The starting design was a 70-residue minibinder that lay against a bacterial Fido domain-containing protein, mainly through its second and fourth helices. All structures here were predicted, and every statement about binding rests on their computed interfaces rather than on measurement.

Target sequence: MNEPKWLKHNVVSHVHNLLLAEHGGPAGVRDESLLHSALDRPKNKFSYEPHCSLHEMAAAYTFGIARNHPFVDGNKRTAFVCGALFLELNGFVVTASEADTVVAMESVAAGNLDESQLADWFRSNSVDS

Starting binder sequence: MNETLERFKRDVVGGADFMVAILAKARNEEIIEEMLAFAREHRGQRVPDAAEELWEALMEQIRENAEADQ

Structure prediction before any mutation:
Amino acid sequence: MNEPKWLKHNVVSHVHNLLLAEHGGPAGVRDESLLHSALDRPKNKFSYEPHCSLHEMAAAYTFGIARNHPFVDGNKRTAFVCGALFLELNGFVVTASEADTVVAMESVAAGNLDESQLADWFRSNSVDS
Amino acid sequence: MNETLERFKRDVVGGADFMVAILAKARNEEIIEEMLAFAREHRGQRVPDAAEELWEALMEQIRENAEADQ
């Protein structure tokens, strides 16, 4: 498969800023190295797993940001939107309702939904564009 | 892209959780200007300013990706 279009660091930062503008919350990156680590997670997955899917890489974005907690606030929303945006840049549309998304993200944060299960969730909640 | 604009307007009125993903698909300057004007009327100035910054960053990335594919 062709190498996917990756999210640049500045795009992720602008996503976070937009979500804070919409929903409120304090600004800032709590830990820049945890942010870089989260953004490297899907690229490392692609490098070591030649059969990984776009949905698995989207889950790596979302799981990495949600669990690493790199921002002062807005980590769950930013985590989800980055996974969804990655899929959108690479030819899928995420179709989940806001309610279903909240349930999934709460399960990730609680440790009740692992990365593989999150990839299955993205697969079930997206369509080819 | 009337469908993209109508979806954006619906999402802005009903909530903006997927507004970022819609902006990634709005590759037409005329349509993005209408989207930002509509958001300004319904969400105030801060949200459209942040959305414009995101859109500019996405367009730069898309341009760079296109050059790399040559």

On the binder's second helix, M19 and V20 covered a hydrophobic patch formed by target V15, L18 and V81, while the preceding loop reached target E22, H23, R77 and F80. The fourth helix ran from target A21 past H14 and V11, ending in salt bridges from binder E64 and D69 to target K8 and K5. Each round altered the best design so far, termed the parent sequence.

The first round combined F18L, Q61Y and E64Q, and predicted binding was much weaker. Binder F18 had rested on target F80 and A96, Q61 had hydrogen-bonded to the backbone of target W6 and K8, and E64 had paired with K8. The variant could not be placed reliably, so the lost charge and the bulky tyrosine were only possible causes.

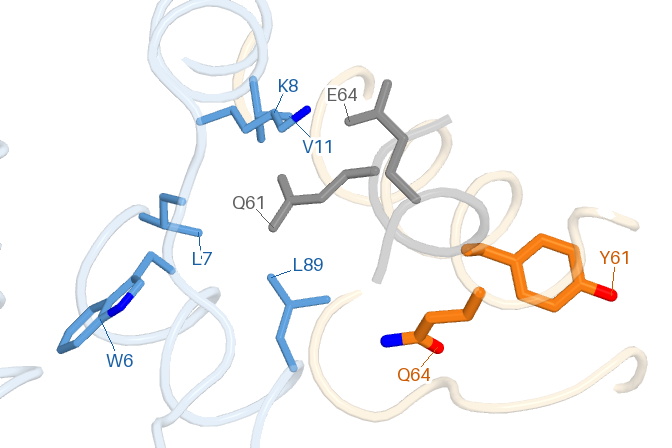
Q61Y and E64Q are laid onto the earlier pose near target W6, L7 and K8, with old side chains gray, new ones orange and target residues blue. Here and below, any dashes link polar atoms that lie close in one sampled model; the text counts only contacts that most of the models share.

A21R, on the second helix, weakened predicted binding. The alanine had sat against target E88, whereas the arginine hydrogen-bonded to the backbone of target A96. The binder shifted, perhaps to accommodate the longer side chain, and its losses included the salt bridge from its R43 to target E22.

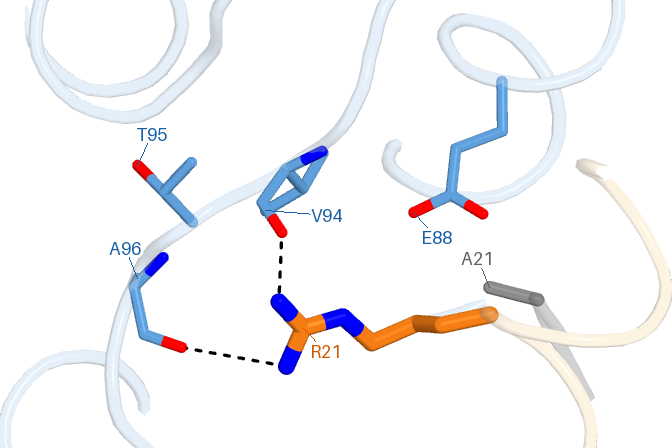
A21R is shown with target E88, V94, T95 and A96.

With Q61R alone, predicted binding became far weaker. No dependable placement emerged, but the long, positive arginine may have been a poor replacement for an amide that bonded to the target backbone beside the likewise positive K8.

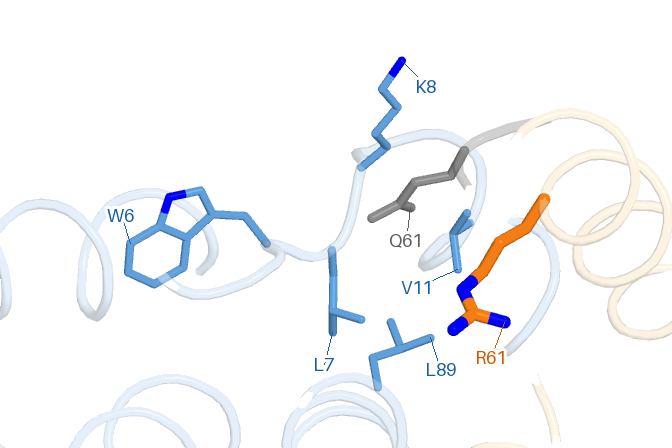
Q61R is laid onto the earlier pose beside target W6, L7 and K8.

V20I, K25R and D69K together gave weaker predicted binding. Binder V20 had occupied the hydrophobic patch, K25 had hydrogen-bonded to target S129, and D69 had paired with target K5. Reversing that last charge could have introduced repulsion, although the variant's position was too uncertain to tell.

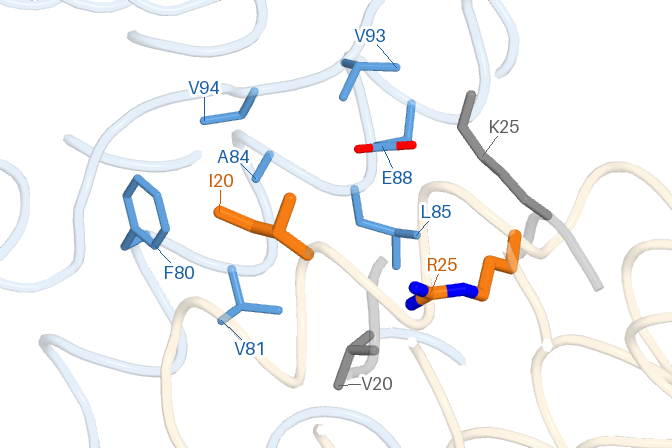
V20I and K25R are laid onto the earlier pose near target V81, A84 and E88.

The next round introduced V13E, L54V and W55L, which strengthened predicted binding and were carried forward. Binder V54 kept the leucine's contacts with target H14 and V15 and added L18, while positions 13 and 55 had no consistent target contact before or after. The pose shifted: binder F18 left target F80 for L18 and a backbone hydrogen bond to E22, binder M19 reached target V15, and binder D17 lost its salt bridge to target R77. The smaller side chains may have let the helices settle differently, but no substitution was tested alone.

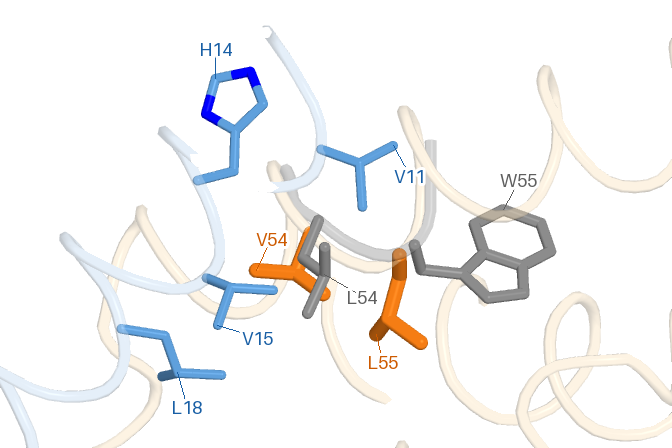
L54V and W55L are shown with target V11, H14, V15 and L18.

Against this new parent sequence, A24L, E60A and E64K left predicted binding much weaker. Binder A24 and E60 had only grazed target E88 and N10, respectively, whereas E64 had formed the salt bridge to target K8. Charge repulsion or crowding by the leucine was plausible, but there was no reliable pose in which to examine either.

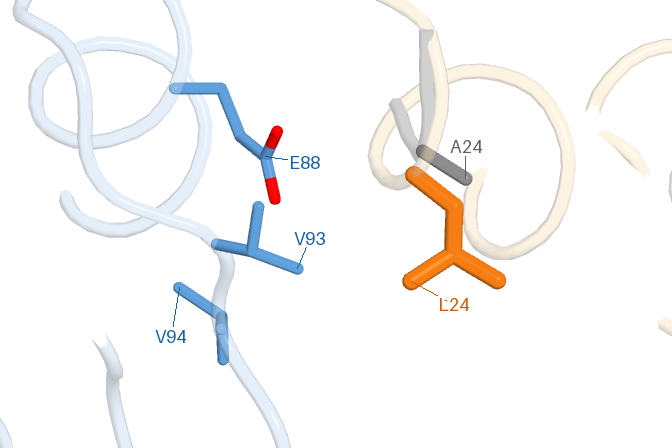
A24L is shown with target E88, V93 and V94.

Predicted binding was essentially unchanged by K25Q, and the parent sequence was retained. The lysine had only brushed target E88, and the glutamine made no lasting contact, suggesting that this charge contributed little.

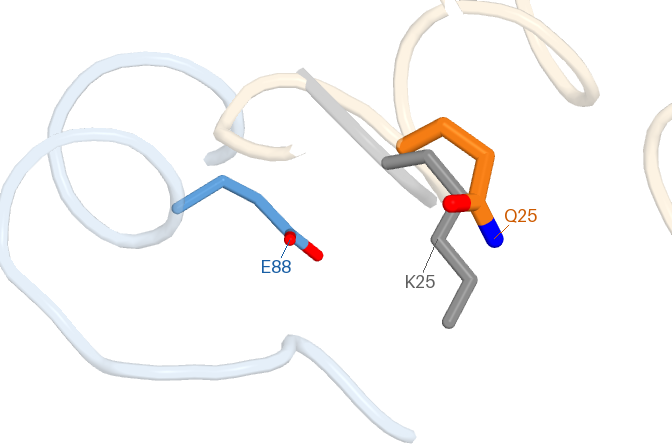
K25Q is shown with target E88.

M19L resulted in weaker predicted binding. The methionine had contacted target V15, L18, L19 and V81, with its backbone hydrogen-bonded to target E22. Leucine lost both V15 and that bond, so a shorter, branched side chain appeared to fit the patch less well despite being hydrophobic.

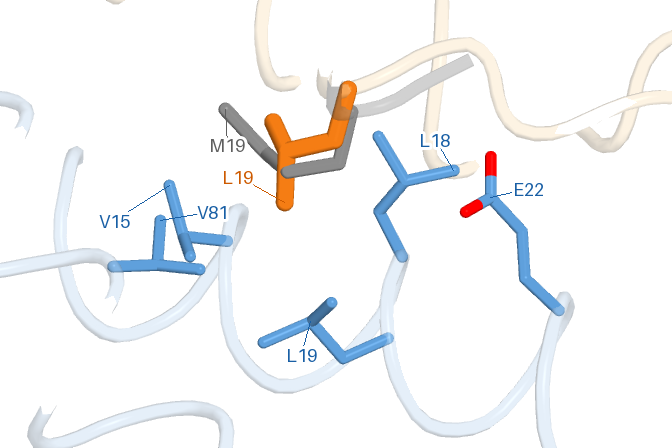
M19L is shown among target V15, L18, L19, E22 and V81.

At the same position, M19T also weakened predicted binding. Threonine preserved the backbone bond to target E22 and added a side-chain hydrogen bond to it, but no longer reached target V15 or L18. The polar gain apparently did not repay the lost hydrophobic contact.

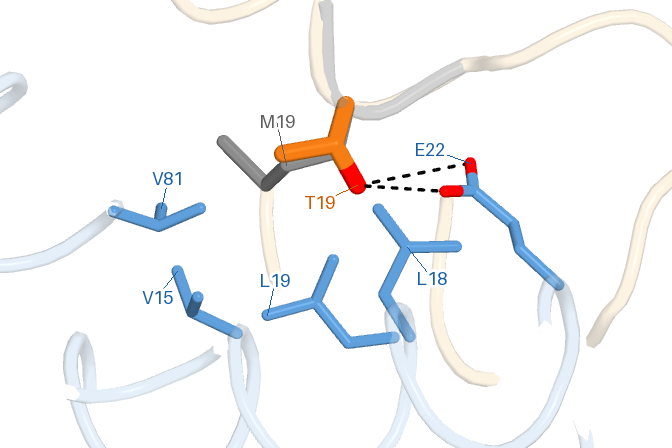
M19T is shown among target V15, L18, L19, E22 and V81.

When I22W was paired with N65E, predicted binding was far weaker. Their own contacts did not explain this, since position 22 still skimmed target L18 and position 65 still lay against target K5. Elsewhere, binder M19 lost its backbone bond to target E22 and binder L23 left target A84, possibly because tryptophan disturbed the second helix.

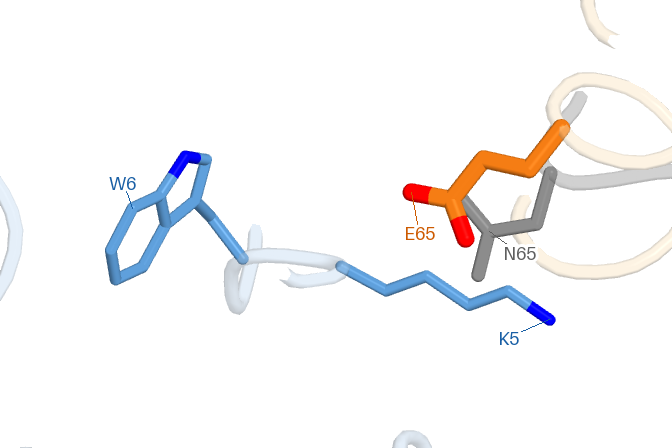
N65E is shown beside target K5 and W6.

A24M with A26Y made predicted binding much weaker. Methionine made only glancing contact with target E88 and V93, and tyrosine gave up the contact that A26 had made with E88. Neighbouring binder R27 lost its hold on target L89 and the E88 backbone, suggesting that the added bulk displaced this loop.

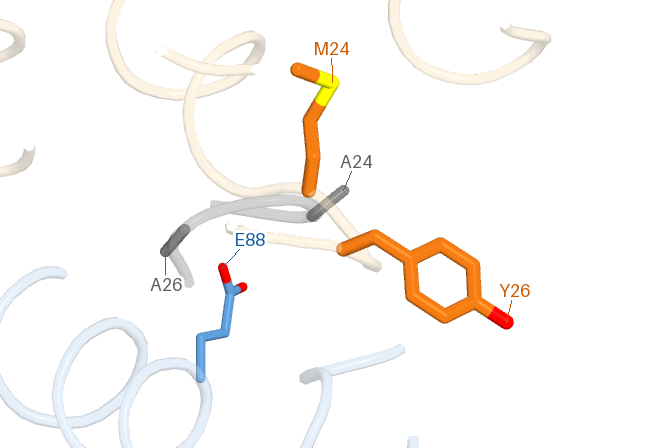
A26Y and A24M are shown near target E88, with the old binder laid onto the new pose.

F18I and A24S produced stronger predicted binding, and both entered the parent sequence. Isoleucine kept the contact with target L18 and the backbone bond to E22, though it no longer leaned on E22, and serine remained at the fringe of target E88. Binder R27 gained target G91, and binder R46 and V47 gained target A21. The benefit may therefore have come from better overall seating, with neither substitution separately responsible on this evidence.

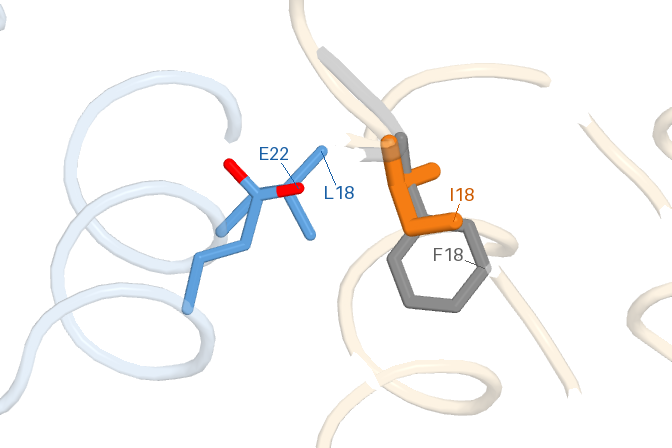
F18I is shown with target L18 and E22.

Predicted binding weakened with L23K and L58F. Binder L23 had lain across target A84, L85 and E88, and lysine formed a salt bridge to E88 but lost L85. Phenylalanine engaged target V11 and L85, where leucine had made only light contact with L85 and L89. Placing a charge on a partly hydrophobic surface may have outweighed these gains.

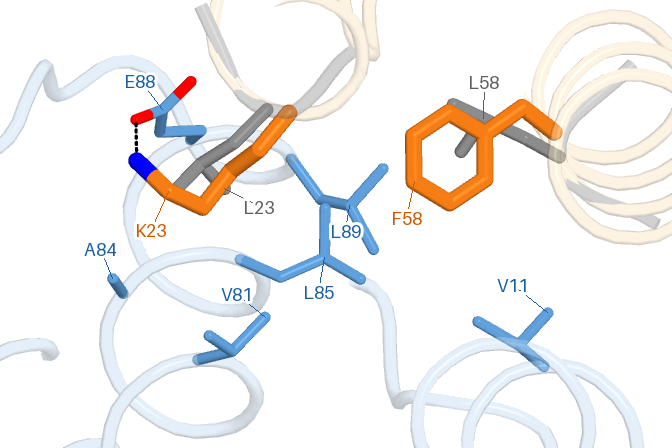
L23K and L58F are shown with target V11, A84, L85 and E88.

R27Q and E53M left predicted binding about the same and were not adopted. Arginine had hydrogen-bonded to target S129 and the E88 backbone, whereas glutamine bonded to the backbone of target L89, perhaps an adequate substitute. Methionine lay against target H14 as the glutamate had.

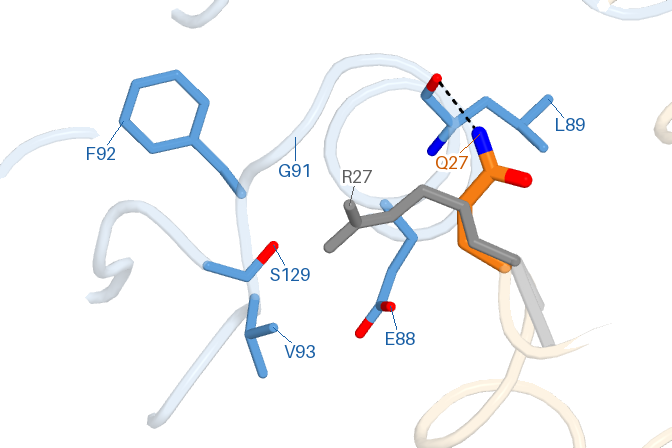
R27Q is shown with target E88, L89, G91 and S129.

The combination of M19A, A26G and E53D gave much weaker predicted binding. Alanine could not reach target V15 or V81, glycine stayed marginal at target E88, and aspartate remained on target H14. An underfilled patch was a likely contributor, though glycine may also have loosened the loop, and binder R46 and V47 withdrew from target A21.

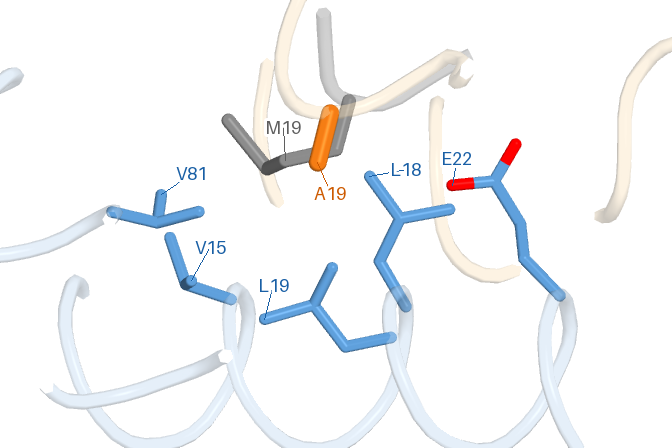
M19A is shown among target V15, L18, L19, E22 and V81.

After M19S, E33R and N65D, predicted binding was weaker. Serine kept the backbone bond to target E22 but none of methionine's hydrophobic contacts. Position 33 stayed clear of the target and position 65 still met target K5, making the loss at position 19 the most plausible cause.

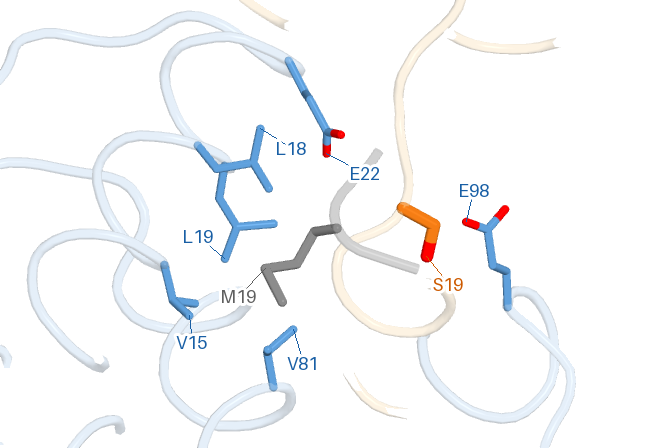
M19S is shown with target V15, L18, L19, E22 and V81.

D17P, in the loop before the second helix, strengthened predicted binding and was carried forward. The aspartate had made a backbone hydrogen bond to target E22, and proline instead rested against that residue. It may have helped by stiffening the loop, by removing a negative charge near an acidic surface, or both.

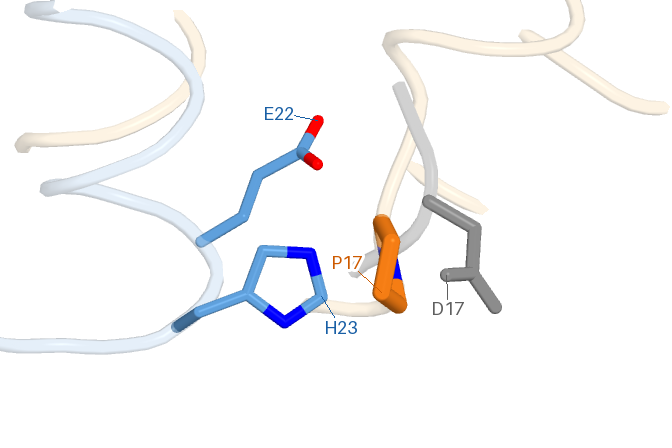
D17P is shown beside target E22 and H23.

On that parent sequence, M19Q made predicted binding far weaker. Although close to methionine in size, glutamine held no stable contact with the target, and binder R27 also drew away from target E88 and L89. The polar amide was presumably unsuited to burial in the hydrophobic patch.

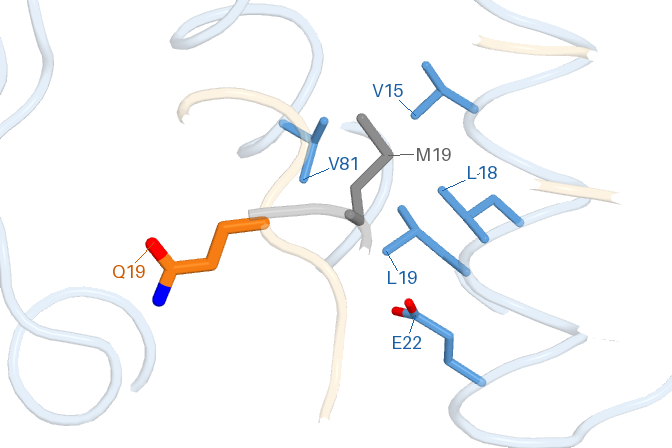
M19Q is shown among target V15, L18, L19, E22 and V81.

R27Y together with E53L led to much weaker predicted binding. Tyrosine met target L85 and hydrogen-bonded to E88, but lacked arginine's bonds to S129 and the E88 backbone. Leucine stayed on target H14 without the glutamate's hydrogen bond. Binder P17 also left target E22, and binder R46 and V47 left target A21, suggesting a disturbance across the interface.

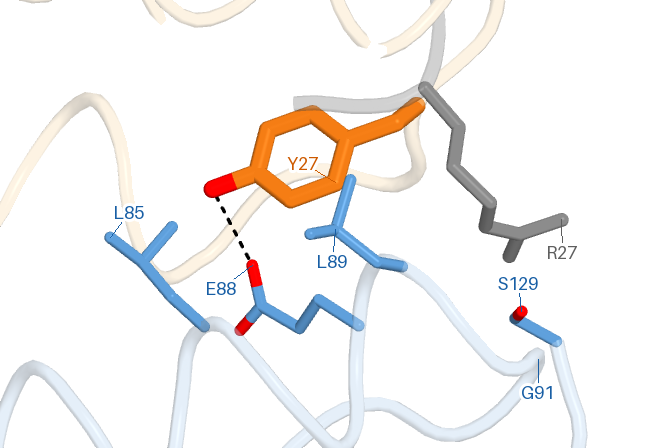
R27Y is shown with target L85, E88, L89, G91 and S129.

The best design overall was the one obtained with D17P, which also carried V13E, F18I, A24S, L54V and W55L. Its interface was modelled with confidence, and its predicted binding was much stronger than that of the starting design.

Final binder sequence: MNETLERFKRDVEGGAPIMVAILSKARNEEIIEEMLAFAREHRGQRVPDAAEEVLEALMEQIRENAEADQ

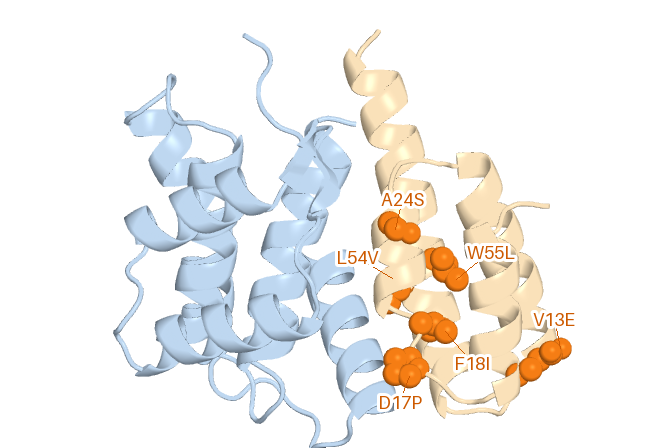
The whole final complex is shown with the target pale blue, the binder pale orange and the side chains that differ from the start as orange spheres.

Taken together, the predictions favored a long, flexible, hydrophobic side chain at binder position 19, spanning target V15, L18, L19 and V81. Every variant that replaced this methionine fared worse. Beside it, they favored proline at 17 and isoleucine at 18, with the backbone of residues 18 and 19 bonded to target E22. Nonpolar binder residues completed the core, with A50, A51 and V54 along the target helix bearing H14 and L18, and L23 and L58 against target L85.

At the edges, the predictions favored polar partners: arginine or glutamine at binder position 27 to reach the target backbone around E88 and L89, glutamine at 61, and acidic residues at 64 and 69 opposite target K8 and K5. They disfavored arginine at binder positions 21 and 61. Bulky residues at 22, 24 and 26, tyrosine at 27 and lysine at 23, 64 or 69 also appeared best avoided, although these were tried only alongside other substitutions.